Design review of a minibinder against Sphingomonas Rap1a

The target was a Rap1a immunity protein domain-containing protein from Sphingomonas, possibly represented here by just one domain. The site was a largely helical surface with a few adjoining loop residues.

Target sequence: MKTILMAVALTVTLASPANAAMDVNTFLTKVAALKAKGMRALFSSDIGLLKREAGAAVTQIDAEKKARAKAGQPPLYCSPEGKKMSSDEMIAGLQEIPAAQRGMSLKDGFLRVIARRNPCP

Starting binder, 64 residues in three helices: MTEEELIEANAEVLGFLFSREELREIIREIEASDYSPEEKREMLRALRRLLRERERLFRELAAA

In silico complex, binder last:
């Protein structure tokens, strides 16, 4: 009598409960919706979400920058001493990314803007 | 969290997401609104501080 140890055809869903990072298109769409509220934006529940997503992206870029410097690898971008980037400049830079490319993660979007404006020699 | 702390926390994030001119427009809208004078003062104090500090998040990226 054959006992079949049925190897379950496991469709491994690689999507863990940790959500993928917000993409540039979603971020810009939610920022635009928030701005449309005017002063009522002050009370929007999306503010916390957008702050967390932008903060996570910044943290990931900073961690990668530090890891590359420690490993002696080429830097991701080369900011002149004392140069600063405003949030206005970042948002405008993200809006310059072609719509077809806005599926990239917010981290990659931020990095694209910073690197374009601060190229390494 | 008090209402004042909630307003201030959300105003901090607004400074990150909004341009300087957009924040000034929100200030004008608050000034024209029907909120009580006390409520307006608290909202405007938080937003005006944010106008002065709005670049903090991205400054660390650009400065390094």
């Amino acid at each position: 009598m054959k006992t079949i140890l049925m190897a379950v055809a496991l469709t491994v869903t690689l999507a863990s409960p940790a959500n993928a990072a917000m993409d540039v298109n979603t971020f810009l769409t939610k920022v635009a919706a928030l701005k449309a509220k005017g002063m009522r934006a002050l009370f929007s529940s999306d503010i916390g979400l957008l702050k967390r997503e932008a903060g996570a992206a910044v943290t990931q870029i900073d961690a990668e920058k530090k890891a590359r410097a420690k490993a002696g690898q080429p830097p991701l971008y080369c900011s002149p001493e004392g140069k600063k980037m405003s949030s206005d400049e970042m948002i405008a830079g993200l809006q310059e990314i072609p719509a077809a490319q806005r599926g990239m993660s917010l981290k990659d979007g931020f990095l694209r803007v910073i690197a374009r404006r601060n190229p390494c020699p | 969290m008090t209402e004042e702390e909630l307003i201030e926390a959300n105003a901090e994030v607004l400074g990150f997401l909004f341009s300087r001119e957009e924040l000034r427009e929100i200030i004008r809208e608050i000034e024209a609104s029907d909120y009580s004078p006390e409520e307006k003062r608290e909202m405007l104090r938080a937003l005006r501080r944010l106008l002065r500090e709005r670049e903090r998040l991205f400054r660390e990226l650009a400065a390094a």

All structures and binding effects described here were computed, and none was measured. Each mutant was made from the working design, meaning the best binder up to that point.

Serine in place of Leu17, in the binder's first helix, made predicted binding weaker. Neither the starting design nor the mutant could be placed reliably on the target, so no contact explained the difference. Leucine stayed.

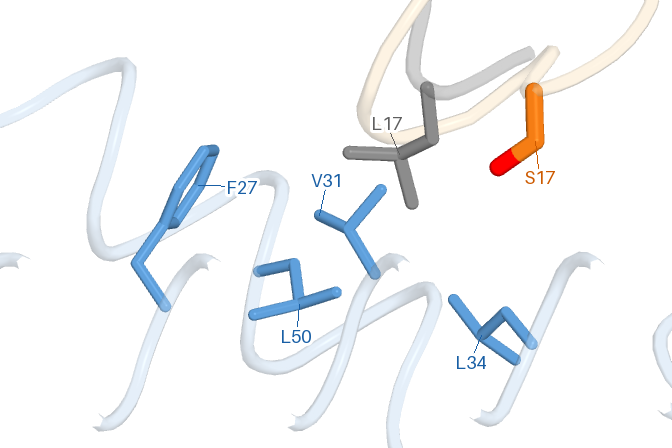
Serine in place of Leu17 near target Phe27, Val31, Leu34 and Leu50, with the old side chain gray, the new one orange and the target's residues blue. In every panel, a dashed line is a polar contact in that particular model; only those that persist from model to model count as bonds in the text.

Predicted affinity for the mutant with arginine in place of Glu3 stayed about the same. Reversing this charge early in the first helix left the binding geometry as uncertain as before, and glutamate was retained.

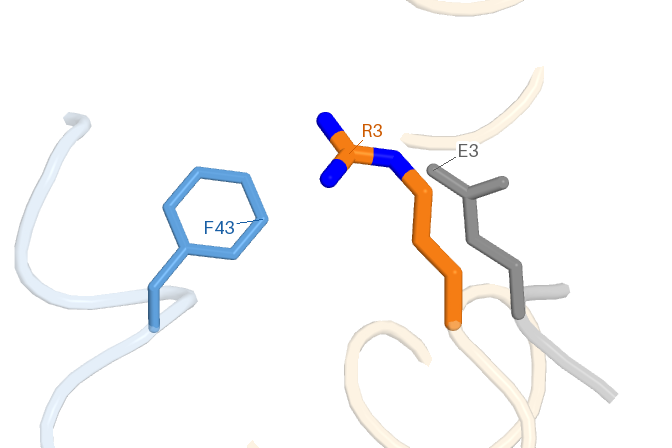
Arginine in place of Glu3, with target Phe43.

Introducing methionine in place of Leu14 and lysine in place of Arg54 brought an improvement in predicted binding. The binder now had a well-defined position. Its Met14, in the first helix, lay against target Ala41, Leu42 and Ile47, while its Lys54, in the third, formed a hydrogen bond to target Ser87 and a salt bridge with Asp88. A flexible nonpolar chain plausibly suited the first patch and a positive charge the second, though this mutant could not separate their effects. Both entered the working design.

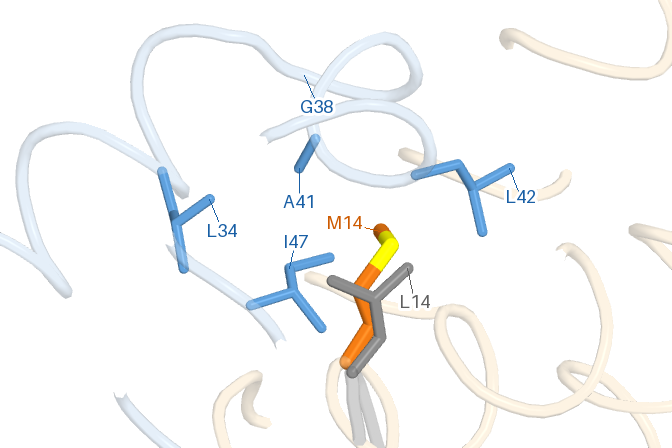
Methionine in place of Leu14, with target Ala41, Leu42 and Ile47.

Glutamate in place of Gly15, histidine in place of Phe16, tyrosine in place of Glu29 and glutamate in place of Leu61 made modelled binding far weaker. The complex lost its definition. Previously, binder Phe16 had touched target Ser87 and made a backbone hydrogen bond to it, and binder Glu29 had hydrogen-bonded to the backbone of target Met39. The other two positions had only grazed the target. Disturbing those bonds may have contributed, and the set was dropped.

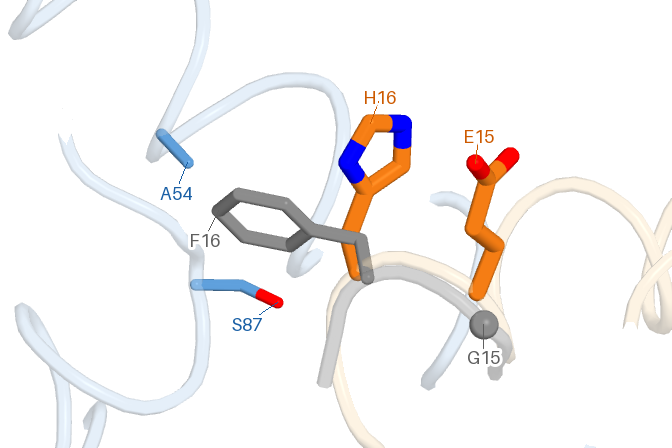
Histidine in place of Phe16 and glutamate in place of Gly15, with target Ala54 and Ser87.

Predicted affinity for the mutant with threonine in place of Ser19 and valine in place of Ile26 went up. In the binder's first loop, threonine rested against target Asp88, which serine had hardly reached. In the second helix, the smaller valine preserved contact with target Gly38 and Met39, while elsewhere binder Met14 lost contact with target Ile47. The pair may have let the surfaces settle together more comfortably, and both were kept.

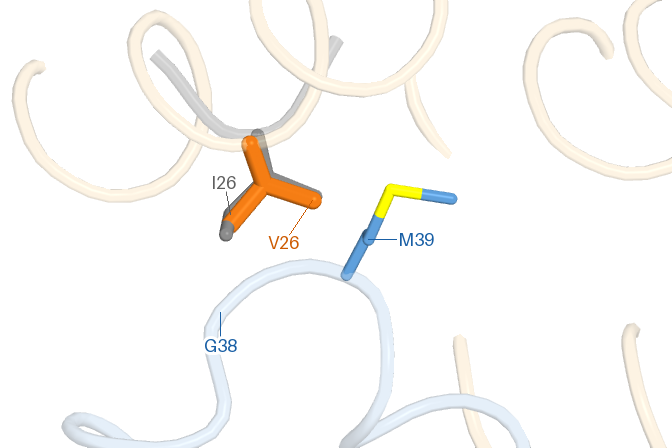
Valine in place of Ile26, with target Gly38 and Met39.

Introducing isoleucine in place of Val13, glutamine in place of Glu22, isoleucine in place of Met43 and valine in place of Leu61 brought a steep decline in predicted binding. No dependable arrangement remained. In the working design, Val13 met target Ile47 and Lys51, Glu22 paired with target Lys35, Met43 lay on target Leu42 and Phe43, and Leu61 touched target Ser86. These seemingly conservative mutations removed a salt-bridging charge and reshaped three packing side chains, any of which could have mattered. None was kept.

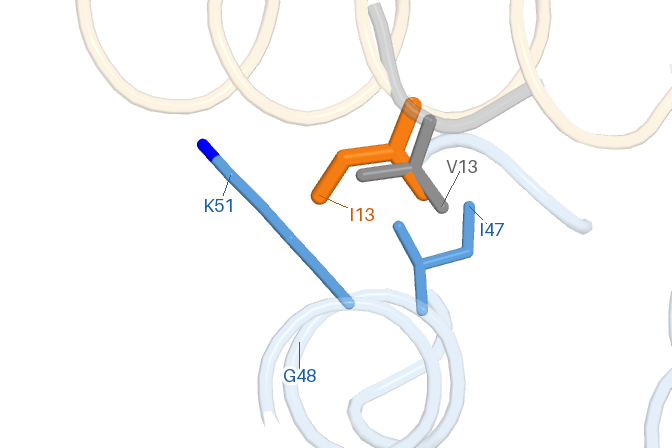
Isoleucine in place of Val13, with target Ile47, Gly48 and Lys51.

Valine in place of Phe16, arginine in place of both Tyr35 and Leu61, and methionine in place of Ala64 made computed binding stronger. Binder Arg35, in the second loop, reached target Phe43 as well as Met39, which tyrosine had already touched. Binder Val16 gave up the ring's packing on target Ser87 but kept the backbone hydrogen bond. Binder Arg61 still met target Ser86, binder Met64 found no lasting contact, and binder Lys54 lost its hydrogen bond to target Ser87. All four mutations were carried forward.

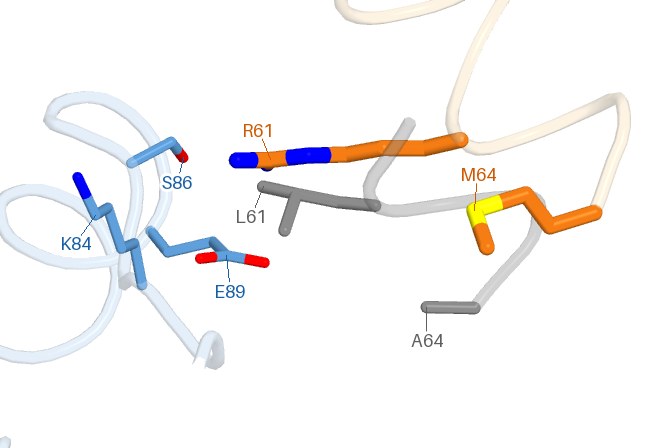
Arginine in place of Leu61 and methionine in place of Ala64, with target Lys84, Ser86 and Glu89.

Predicted affinity for the mutant with isoleucine in place of both Ala11 and Met14, aspartate in place of Glu22 and leucine in place of Val26 went down sharply. All four positions kept their partners, with binder Ile11 packing more fully on target Leu42 and binder Ile14 adding target Ile47. Binder Glu29 also gained target Gly38, and binder Lys54 recovered its hydrogen bond. However, binder Leu17 lost its backbone hydrogen bond to target Lys35, and binder Leu47 came away from target Leu42. The binder may have been seated less well, but the contacts did not explain so large a fall. The set was discarded.

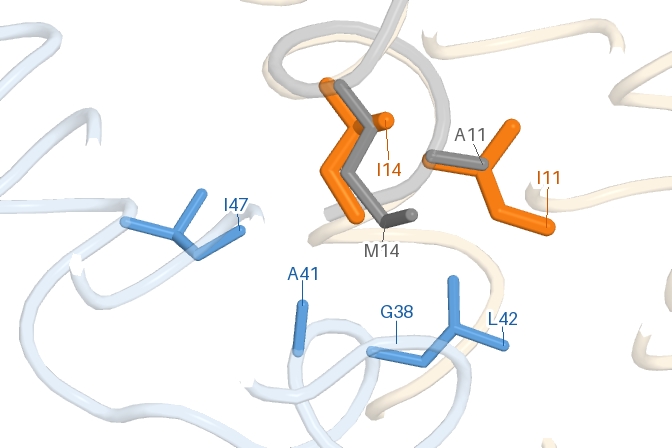
Isoleucine in place of both Met14 and Ala11, with target Ala41, Leu42 and Ile47.

Introducing glutamate in place of Ala11, tryptophan in place of Met14, methionine in place of Arg35 and tyrosine in place of Lys54 produced a large decline in expected binding. The binder's placement became uncertain. The mutations put a charge and a bulky ring at positions beside the nonpolar target Leu42, and removed the charge paired with target Asp88. Each was a plausible cause, and the working design stood.

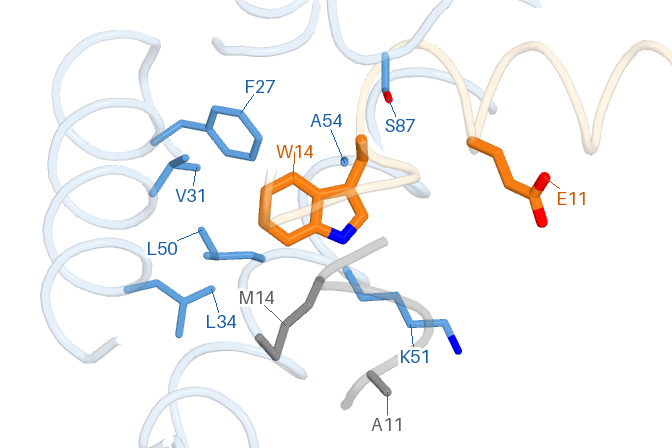
Tryptophan in place of Met14 and glutamate in place of Ala11, overlaid on the earlier design's pose, with target Phe27, Val31, Leu34 and Leu50.

Tyrosine in place of Arg35, a reversion made alone, made predicted binding weaker. Tyrosine held on to target Met39 but missed Phe43. This isolated a benefit of arginine, perhaps because its long, flexible chain could span both target residues. Arginine stayed.

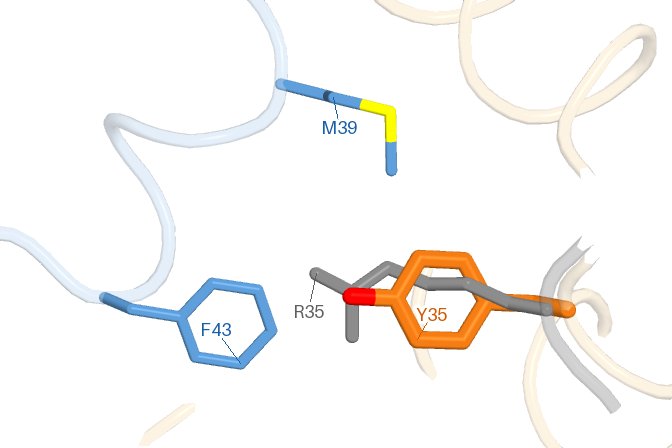
Tyrosine in place of Arg35, with target Met39 and Phe43.

Predicted affinity for the mutant with histidine in place of both Asn10 and Glu22, valine in place of Thr19 and lysine in place of Arg35 went far down. No reliable complex emerged. Binder Asn10 had sat against target Leu42 and Ile47, hydrogen-bonding to the backbone of the former. A ring may have crowded that spot, although losing the acidic partner of target Lys35 was also a possible cause. The mutations were set aside.

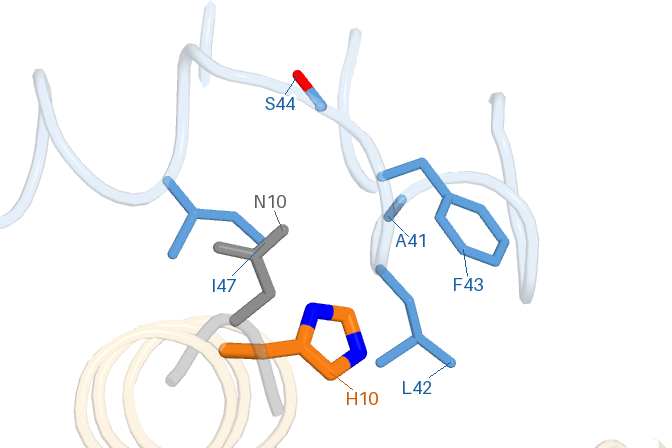
Histidine in place of Asn10, with target Leu42, Phe43 and Ile47.

Introducing asparagine in place of Thr19 gave no real shift in predicted binding. Both side chains only brushed target Asp88 in this comparison, suggesting a peripheral position. Binder Leu47 lost its contact with target Leu42 at no evident cost. Threonine was retained.

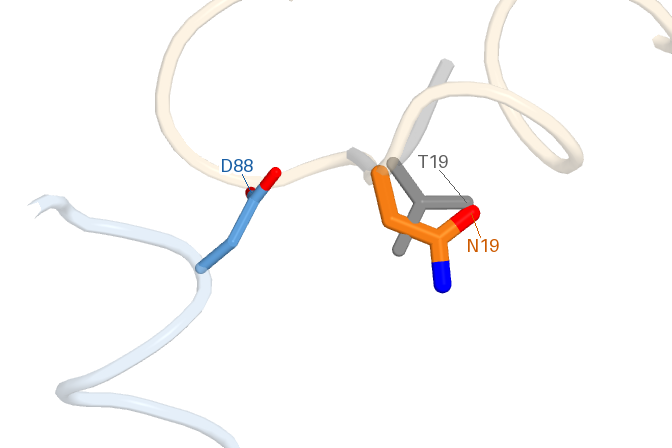
Asparagine in place of Thr19, with target Asp88.

Phenylalanine in place of Asn10, arginine in place of Val16, glutamine in place of Phe18 and tryptophan in place of Glu22 made modelled binding much weaker. The mutant had no clear position on the target. Binder Phe18 had covered target Leu34 and Lys35, and binder Glu22 had paired with the same lysine. Removing that ring and charge while adding bulk elsewhere probably spoiled the fit, but no single mutation could be blamed. All were dropped.

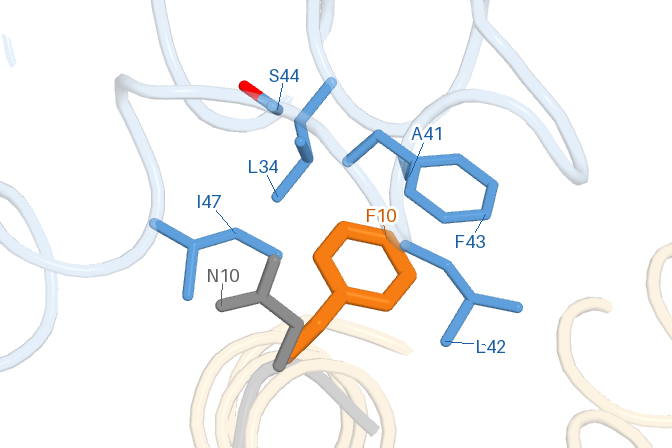
Phenylalanine in place of Asn10, overlaid on the earlier design's pose, with target Leu42, Phe43 and Ile47.

Predicted affinity for the mutant with alanine in place of Asn10 went up. Alanine kept the contacts with target Leu42 and Ile47 while giving up the hydrogen bond to the target backbone. Alanine favors helices and has no polar side chain to strip of water, which may have outweighed the lost bond. It joined the working design.

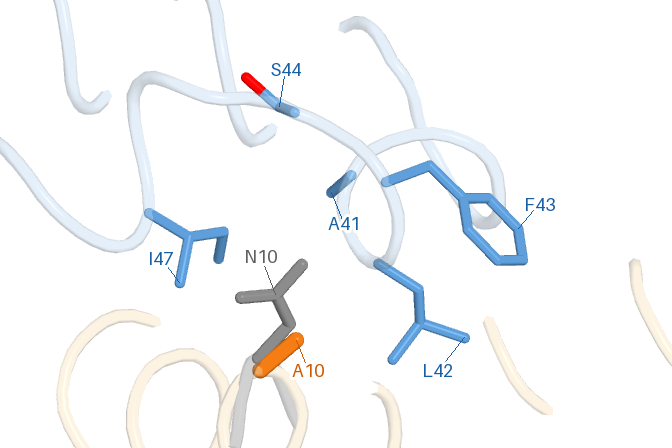
Alanine in place of Asn10, with target Leu42, Phe43 and Ile47.

Introducing tyrosine in place of Ala10, asparagine in place of Gly15, methionine in place of Phe18 and histidine in place of Lys54 brought a severe decline in computed binding. The complex was again poorly defined. Tyrosine may have been too large beside target Leu42 and Ile47, and the mostly neutral histidine a poor partner for target Asp88. Every ring tried at binder position 10 had fared badly, though always alongside other mutations. The working design was unchanged.

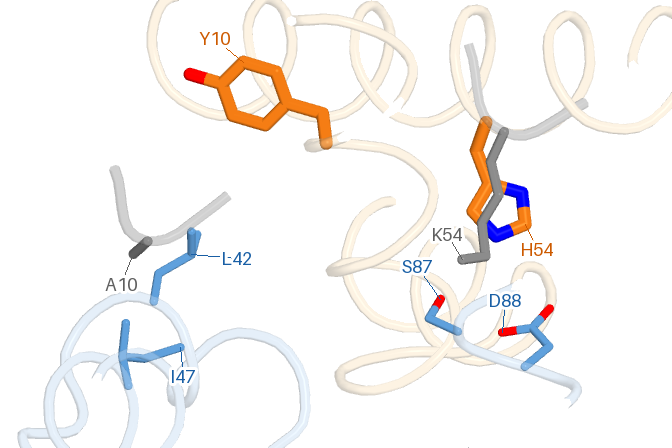
Tyrosine in place of Ala10 and histidine in place of Lys54, with target Leu42, Ile47, Ser87 and Asp88.

Alanine in place of Leu50, in the binder's third helix, made predicted binding far stronger. Neither side chain had a persistent contact with the target, but binder Ile7, in the first helix, now met target Phe43. The effect was presumably indirect, with the smaller residue perhaps letting the binder's helices settle differently against each other. The mutation was kept.

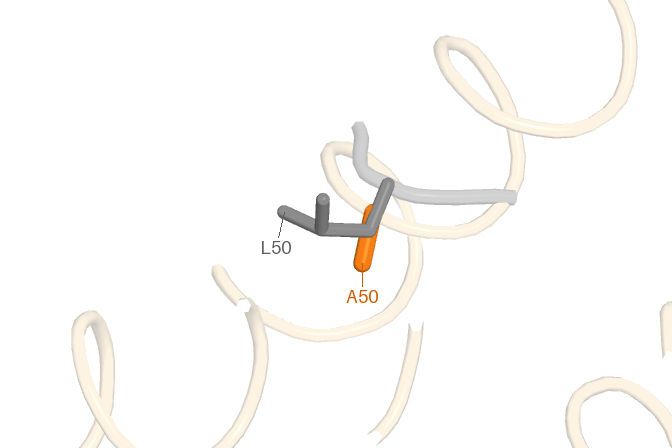
Alanine in place of binder Leu50, with no target residue near enough to be drawn.

Predicted affinity for the mutant with arginine in place of Lys54 went down. Both residues hydrogen-bonded to target Ser87 and formed a salt bridge with Asp88, so the contacts did not explain the preference. The reversion did show that lysine was favored on its own in this background, and it stayed.

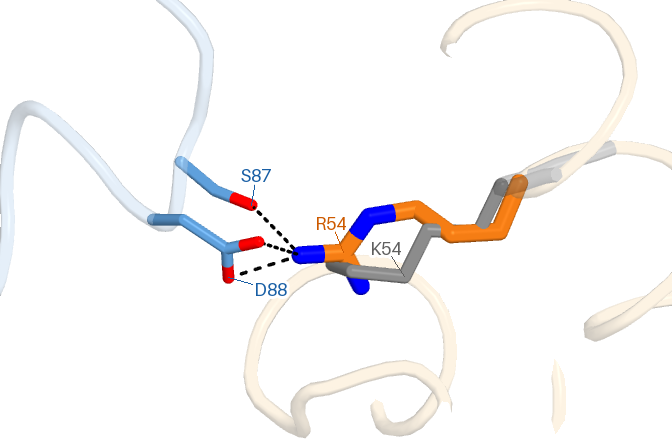
Arginine in place of Lys54, with target Ser87 and Asp88.

Introducing leucine in place of Ser33 led to a decline in predicted binding. Either residue in this binder loop touched target Met39, but with leucine present, binder Arg35 no longer did. The larger side chain may have displaced its neighbor, and serine was retained.

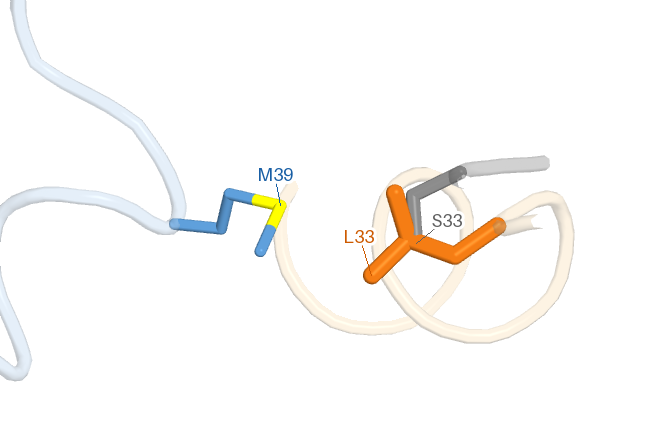
Leucine in place of Ser33, with target Met39.

The best design overall was the working design that gained Ala50, and it was predicted to bind far better than the start, with a confidently modelled interface. It also carried Ala10, Met14, Val16, Thr19, Val26, Arg35, Lys54, Arg61 and Met64.

Final sequence: MTEEELIEAAAEVMGVLFTREELREVIREIEASDRSPEEKREMLRALRRALREKERLFRERAAM

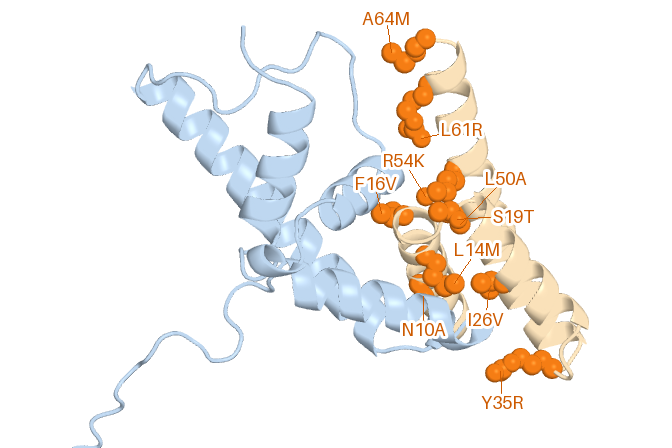
The whole final complex, with the target pale blue, the binder pale orange and the side chains that differ from the start as orange spheres.

The predictions favored a binder that covered the target's hydrophobic Met39, Ala41, Leu42, Phe43 and Ile47 with small or medium nonpolar side chains. Binder Ile7, Ala10, Val13, Met14, Val26, Ile30, Met43 and Leu47 did this, while binder Leu17 and Phe18 extended the packing to target Leu50 and Leu34. The accompanying polar contacts joined binder Glu22 to target Lys35, binder Glu29 to the backbone of target Met39, and binder Lys54 to target Ser87 and Asp88, with backbone hydrogen bonds from binder Val16 and Leu17.

Single mutations gave the firmest guidance on the binder. The predictions preferred alanine at 10 and 50, leucine over serine at 17, serine over leucine at 33, arginine over tyrosine at 35, and lysine over arginine at 54. Arg35 touched only target Met39 in the final model, so its earlier reach to Phe43 may not have been its whole value. More tentatively, since the evidence came from combined mutations, the predictions disfavored rings at binder positions 10 and 14 and any replacement of Glu22 or Phe18.